Mutating a minibinder against the UPF0102 protein DCW38_05820

The target is the UPF0102 protein DCW38_05820, from Bacteria candidate phyla.

Target sequence: MSTKTIGDKGENDASLFLKKRGFFVLERNFRAGRGGEIDIVCRKEETIVFVEVKLRKSFTKGNPRESVTSFKIKRMIFAAKCYLNIHREFSDMNYRFDFIGISYDKDTPKIDYIENIIESSEF

Starting binder sequence: MSRRERLKRIFDELFFAFLDFLMGREHGGPYHFHFDSDEEIERYMDLMMRAERAYKRGDDEAFERYLRELLAN

Here is the predicted structure of the unmutated complex.
């Protein structure tokens, strides 16, 4: 199984995980040109949620702020702002950044879901 | 309108123009961006974030200083 196929499976499983929890997936793999990218954009009630998905070699709970570089955080924030600038219908909604870490025990996904990985004072 | 409000409007206009630039979108406003490297874009992003944080904490002197830097290129 190629690295691309494994990554696609991870994003698919992350999307299913979110759907089962009542999120509505709005877009996957949003690219803001030079501004960065967002793996999954979804909505629950009146909140837009920007999700980073990371495929891990083994299941390990950790602090996602230590796993996500300051460069990546900046790019996520600006990509999210680009998304909201394009989708003006959402521009007044609250939004947040979540993280999904995925590893596999054989073909069974193990998911580490962490809400609010970026403090609102940072964006 | 106060000086703080006027400066915030200028910052917001600049911010949205910069978002359009990042997306590769055409814009007709007065702001033009040219960066020789991704590191320059990163530094400009940092400055934008510093300006916004200064505004939120009420540090108008820092906000105006950062905004002046952003407008100078």

All structures and binding outcomes here are computed predictions, not laboratory measurements.

1. Does Asp38Tyr/Asp46Ser/Met49Tyr in the binder bring about stronger binding than the starting design's? No, predicted binding weakens greatly. On the binder's second helix, Asp38 and Asp46 originally form salt bridges with target Arg34 and Lys74, respectively, while Met49 rests against target Lys74 and Phe78. The variant cannot be placed reliably on the target. Removing acids that face a basic surface is a plausible cause, though the bulkier residue at 49 may contribute.

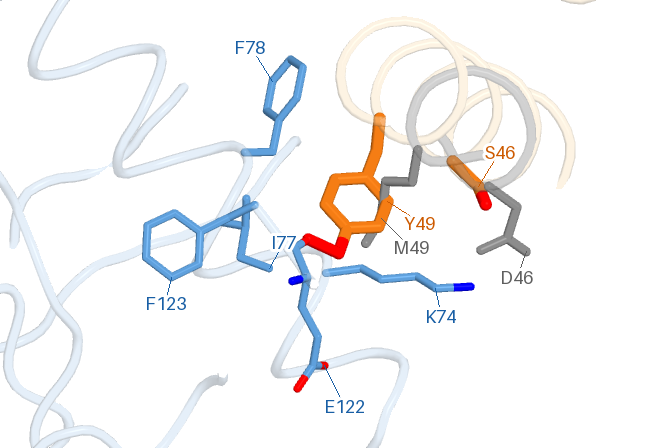
Met49Tyr and Asp46Ser near target Lys74 and Phe78, with old side chains gray, new ones orange and target residues blue. Here and below, any dashes link polar atoms that lie close in one sampled model; a bond that most other predictions lack is treated as absent in the text.

2. Which binds more tightly, the Leu19Phe/Leu22Tyr variant or the starting design? The starting design does, by a wide predicted margin. On the binder's first helix, Leu19 lies against target Phe78, Lys81 and Cys82. Binder Leu22 meets target Arg34, Gly35 and Phe78, and its backbone hydrogen-bonds to that of Arg34. The variant has no dependable bound arrangement, perhaps because aromatic rings are too large here.

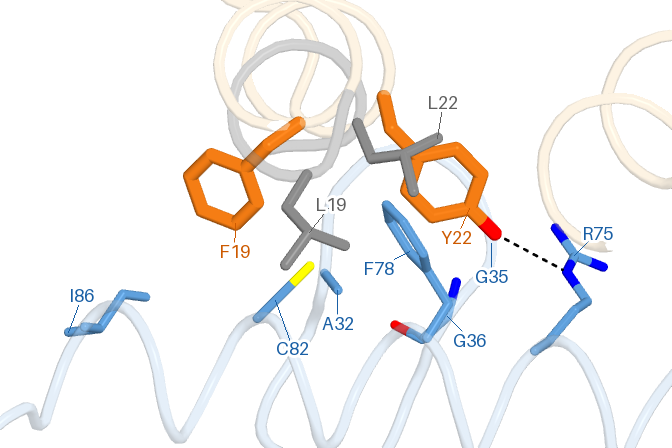
Leu19Phe and Leu22Tyr near target Gly35, Phe78 and Cys82.

3. If the budget covers only variants that improve binding, does Glu42Lys qualify? It doesn't; predicted binding drops steeply. Glu42, on the binder's second helix, contacts target Phe71, and with lysine there no convincing complex emerges. The target's Lys74 and Arg75 lie nearby, so this lone charge reversal probably turns attraction into repulsion.

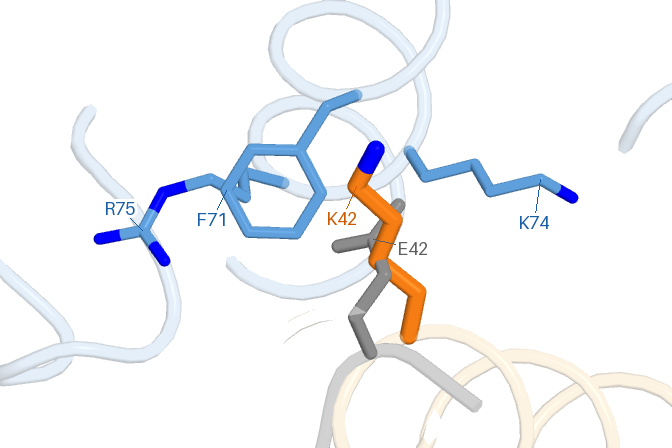
Glu42Lys beside target Phe71, Lys74 and Arg75.

4. Where does Arg25Asn/Met45Leu belong: stronger binder, weaker binder or no change? Much weaker binder, by prediction. The binder's loop residue Arg25 only grazes target Ile86, whereas its Met45 presses against target Arg75 and Phe78. The variant's placement is uncertain. Branched leucine may fit less well than flexible methionine, but neither mutation is tested alone.

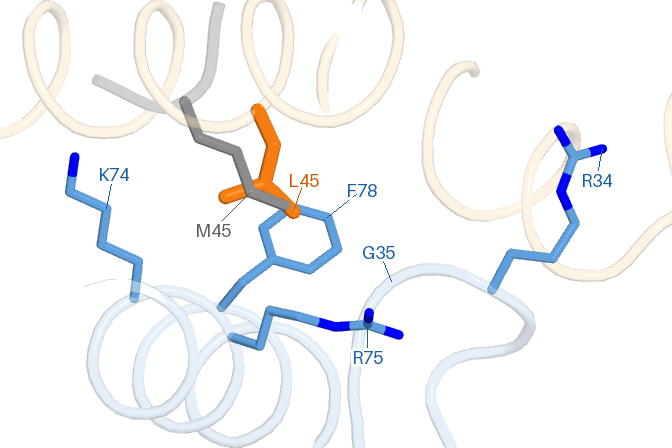
Met45Leu among target Lys74, Arg75 and Phe78.

5. Does Met49Leu/Arg50Asp strengthen binding over the starting design? Yes, stronger binding is predicted, and both mutations carry forward. Binder Leu49 keeps methionine's contact with target Phe78, while target Lys74 now meets binder Met45 instead. Binder Met23 loses contact with target Phe30. Position 50 has no lasting partner before or after, although an acid may suit the basic surface nearby. Either mutation could be responsible.

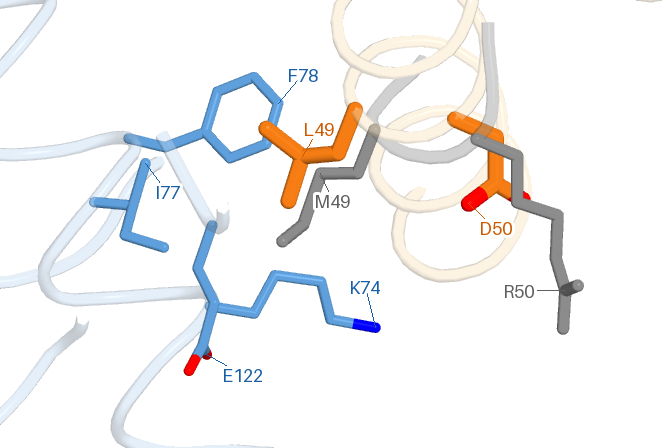
Met49Leu and Arg50Asp near target Lys74, Ile77 and Phe78.

6. Comparing Leu22Val/Lys56Arg with the best design so far, which holds the target more tightly? The existing design is predicted to, by far. Binder Val22 retains leucine's partners, and binder Arg56 still hydrogen-bonds to the backbone of target Phe123. Elsewhere, the binder's Leu49 and Arg53 gain contacts, but its Phe15 leaves target Phe78, its Leu19 leaves target Lys81, and its Glu42 loses a salt bridge to target Lys74. Shorter valine may change how the helices sit.

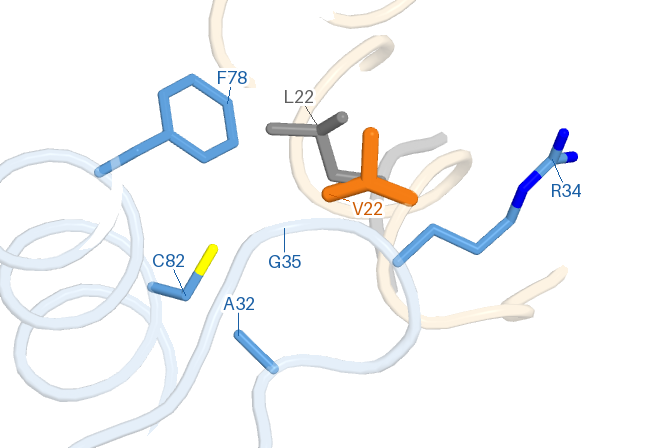
Leu22Val beside target Arg34, Gly35 and Phe78.

7. With funds only for improved binders, does Met23Leu/Asp38Ala/Leu49Ala make the cut? It doesn't; computed binding falls sharply. In the best design so far, binder Met23 nestles among target Ala32, Cys82 and Ile86, binder Asp38 pairs with target Arg34, and binder Leu49 covers target Phe78. The variant yields no trustworthy complex, possibly because it gives up both an acid and nonpolar surface.

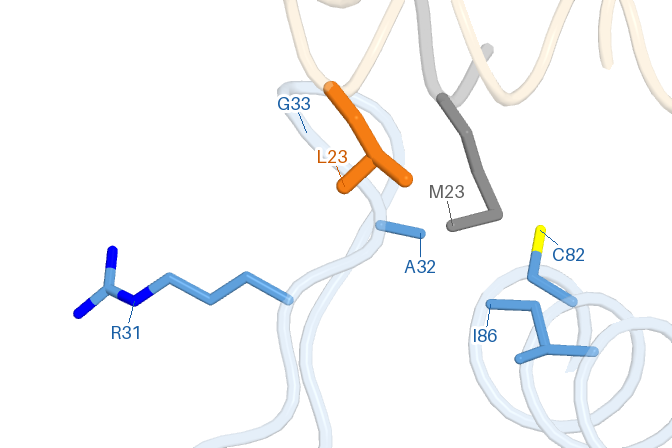
Met23Leu near target Ala32, Cys82 and Ile86.

8. Which bin fits Phe16Pro/Gly28Glu/Glu42Asp: stronger, weaker or unchanged? Stronger, as modelled, and all three mutations are kept. Binder Asp42 retains the salt bridge to target Arg75 but gives up glutamate's contacts with target Phe71 and Lys74. Binder Pro16 only brushes target Asn85, as phenylalanine does, and loop position 28 remains without a steady partner. The contacts do not explain the gain.

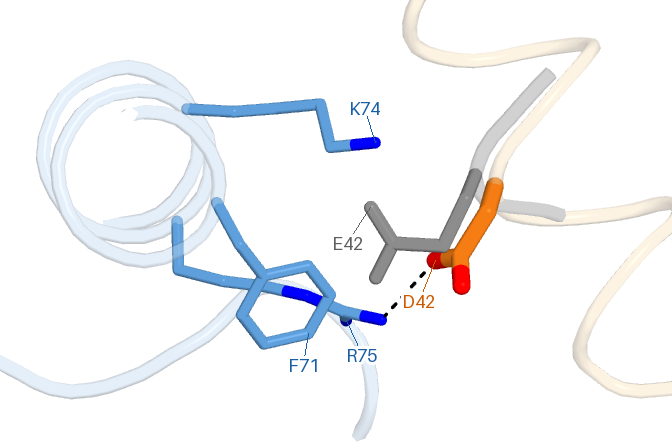
Glu42Asp beside target Phe71, Lys74 and Arg75.

9. Does Pro16Asp/Leu22Met/Arg53Glu give stronger binding than the best design so far? No, binding is expected to weaken. Binder positions 16 and 22 keep their contacts, but Glu53 lacks arginine's hydrogen bond to the backbone of target Glu122, whose acid may also repel it. Binder Asp20 loses its hydrogen bond to target Asn85, and target Lys74 switches its salt bridge from binder Asp46 to Asp50. No single mutation can be blamed.

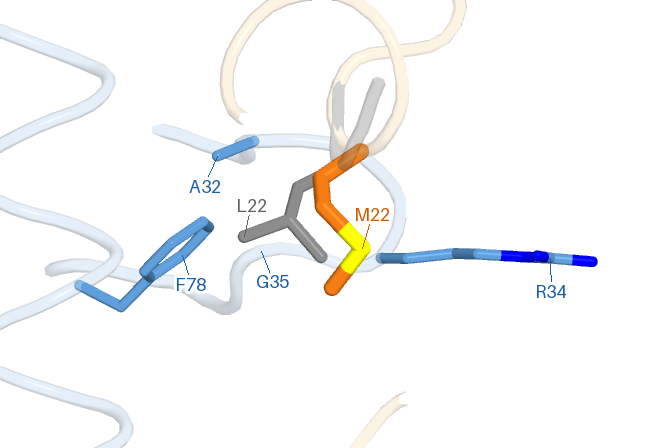
Leu22Met beside target Arg34, Gly35 and Phe78.

10. Which is the tighter binder, Asp46Gln/Leu49His/Glu52Asp or the best design so far? The latter, with a large predicted lead. Neutral Gln46 in the binder forfeits the salt bridge to target Lys74, and the more polar His49 only skims target Phe78, which leucine covers. Binder Asp52 preserves the salt bridge to target Lys81, so the likelier costs lie at 46 and 49.

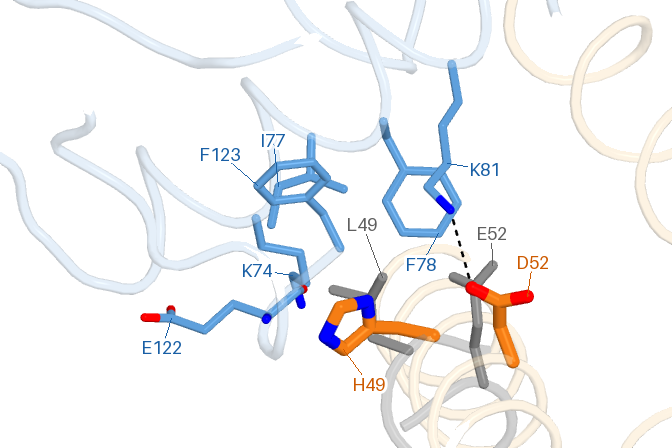
Leu49His and Glu52Asp near target Ile77, Phe78 and Lys81.

11. On a budget reserved for better binding, does Phe15Leu qualify? It qualifies; predicted binding goes up, and the mutation stays. Phe15, on the binder's first helix, lies against target Phe78 and Lys81, yet leucine there makes no lasting contact. Instead, binder Leu22 reaches target Cys82, binder Met45 reaches target Gly35, and binder Lys56 hydrogen-bonds to the backbone of target Ser120. Removing the ring may let the rest of the interface settle closer.

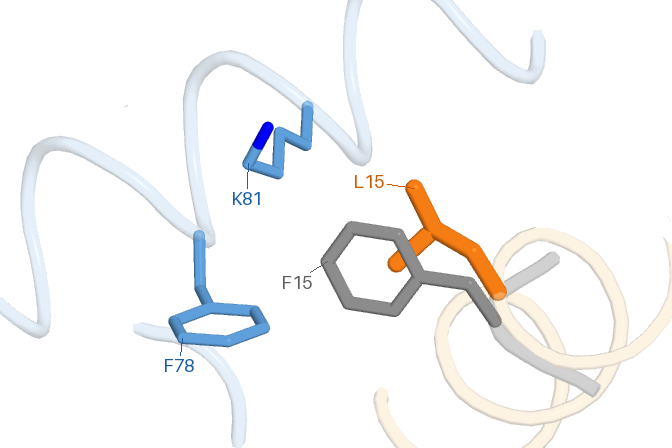
Phe15Leu near target Phe78 and Lys81.

12. Should Phe18Tyr/Leu19Met/Met23Gly be filed under stronger, weaker or no change? Far weaker, the prediction says. Binder Tyr18 stays on target Phe78, but binder Met19 slips off that ring. Lacking a side chain, binder Gly23 cannot replace methionine's packing against target Phe30, Ala32, Cys82 and Ile86. Binder Asp20 also loses its hydrogen bond to target Asn85. The vacated nonpolar patch is a likely contributor.

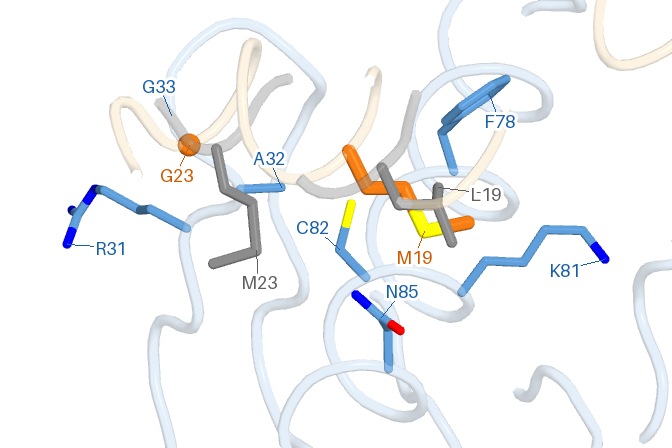
Leu19Met and Met23Gly near target Ala32, Phe78 and Cys82.

13. Does Phe21Ser/Arg53Tyr produce stronger binding? No; predicted binding roughly matches the best design so far, which is retained. Binder position 21 loses a glancing contact with target Arg34, and neighboring Leu22 stops packing against that arginine. Binder Tyr53 drops the hydrogen bond to the backbone of target Glu122. These contacts appear dispensable, so losing that bond probably does not by itself explain variant 9.

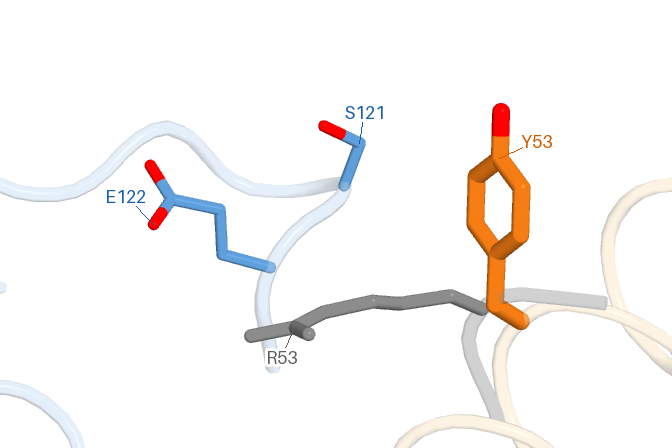
Arg53Tyr beside target Ser121 and Glu122.

14. Between Leu19Asp/Ile41Lys and the best design so far, which binds more tightly? The existing design, by a wide computed margin. Its Leu19 sits against target Phe78, Lys81, Cys82 and Asn85, and its Ile41 against target Arg34. The variant finds no reliable placement. Burying an acid at 19 is probably costly, as is bringing lysine up to the target's arginine.

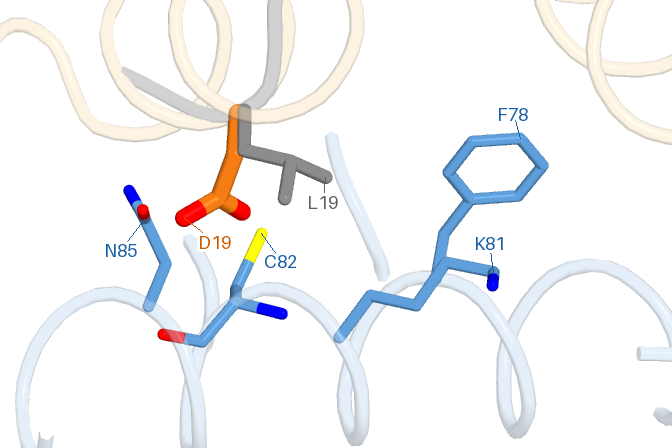
Leu19Asp, overlaid on the earlier design's pose, near target Phe78, Lys81 and Cys82.

15. If only gains in binding are worth paying for, does Met23Glu/Met48Ile/Lys56Glu qualify? It doesn't; modelled binding plunges. Beforehand, binder Met23 fills the nonpolar patch around target Cys82, binder Met48 touches target Phe78, and binder Lys56 hydrogen-bonds to the backbone of target Ser120 and Phe123. How the variant would sit is unclear. Glutamate plausibly suits neither site, being charged and unable to donate lysine's hydrogen bonds.

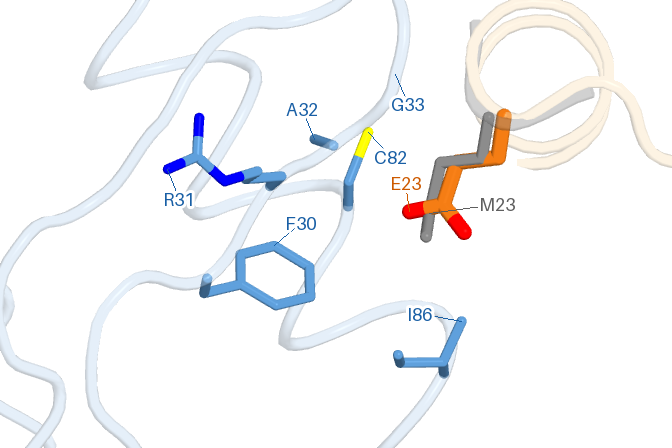
Met23Glu, overlaid on the earlier design's pose, near target Phe30, Ala32, Cys82 and Ile86.

16. How does Asp42Glu/Met45Lys sort: stronger, weaker or no change? No appreciable change is predicted, and the variant is set aside. The salt bridge from binder position 42 moves from target Arg75 to Lys74. Binder Lys45 still lies along target Lys74 and Phe78 and adds a hydrogen bond to the backbone of target Arg34, but brings its charge close to target Arg75. Lysine's long hydrocarbon stem may stand in for methionine while the polar effects offset each other.

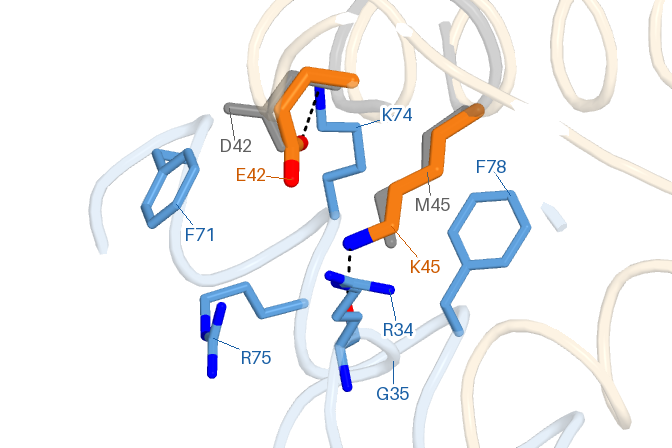
Asp42Glu and Met45Lys among target Arg34, Lys74, Arg75 and Phe78.

17. Does Arg25Gln lead to stronger binding than the best design so far? No; computed binding is about level, so arginine stays. In the binder's loop, Arg25 now leans on target Ile86, while glutamine makes no persistent contact. That interaction seems to contribute little.

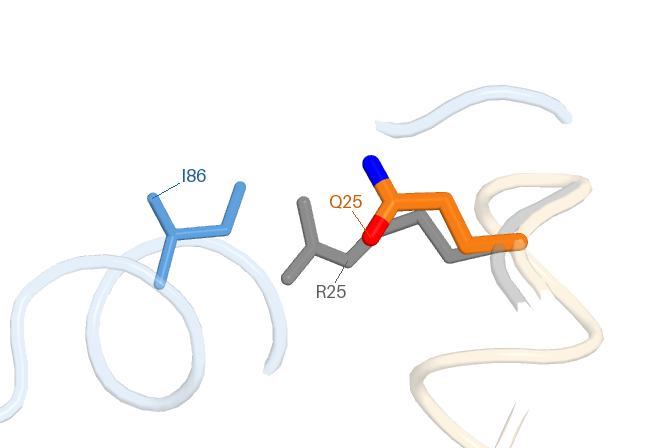
Arg25Gln beside target Ile86.

18. Which grips the target more tightly, Leu19Lys/Phe21Thr or the best design so far? The existing design is predicted to, by a long way. Binder Lys19 still reaches target Lys81 and Cys82 but loses target Phe78 and Asn85, while binder Thr21 loses a faint contact with target Arg34. Since serine is tolerated at 21 in variant 13, the charge at 19 is the likelier cause.

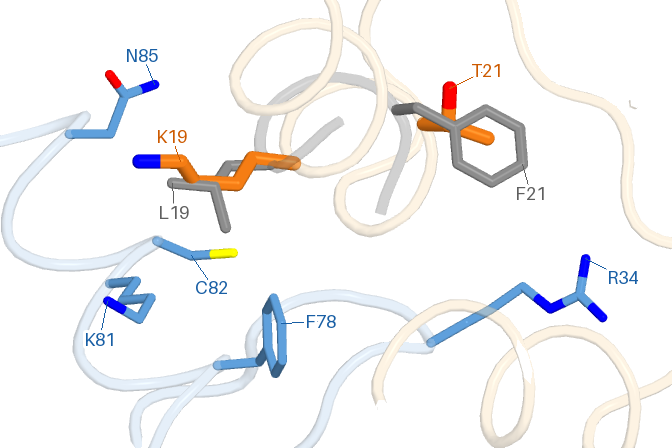
Leu19Lys and Phe21Thr near target Arg34, Phe78, Lys81 and Cys82.

The best design overall is variant 11, which carries Phe15Leu/Phe16Pro/Gly28Glu/Glu42Asp/Met49Leu/Arg50Asp. It is predicted to bind far better than the starting design, with a confidently modelled interface.

Final binder sequence: MSRRERLKRIFDELLPAFLDFLMGREHEGPYHFHFDSDEEIDRYMDLMLDAERAYKRGDDEAFERYLRELLAN

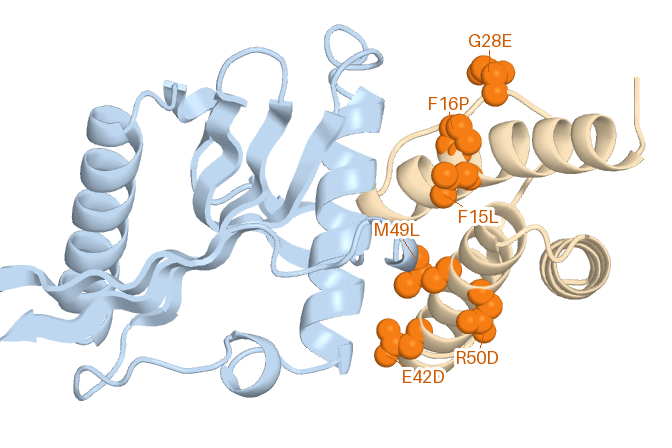
The final complex, with the target pale blue, the binder pale orange and side chains that differ from the start as orange spheres.

What does this target want from a binder? The predictions favor a nonpolar center, with the binder's Phe18, Leu19, Leu22, Met45, Met48 and Leu49 around target Phe78, and its Met23 against target Phe30, Ala32, Cys82 and Ile86. Binder Leu22 also pairs its backbone with that of target Arg34. Every variant altering Leu19, Leu22 or Met23 fares worse, though always with other mutations present. At binder position 15, leucine is favored over phenylalanine despite making less contact.

Around that center, the predictions favor acids facing the target's basic residues: binder Asp42, Asp46 and Glu52 pair with target Arg75, Lys74 and Lys81, respectively. Binder Asp20 hydrogen-bonds to target Asn85, and binder Lys56 to the backbone near the target's C terminus, while binder positions 21, 25 and 53 look more forgiving. The changes to avoid are lysine at 42 and, with less certainty, charged residues at 19 or 23, aromatic rings at 19 or 22, and shortened side chains at 22, 23 or 49.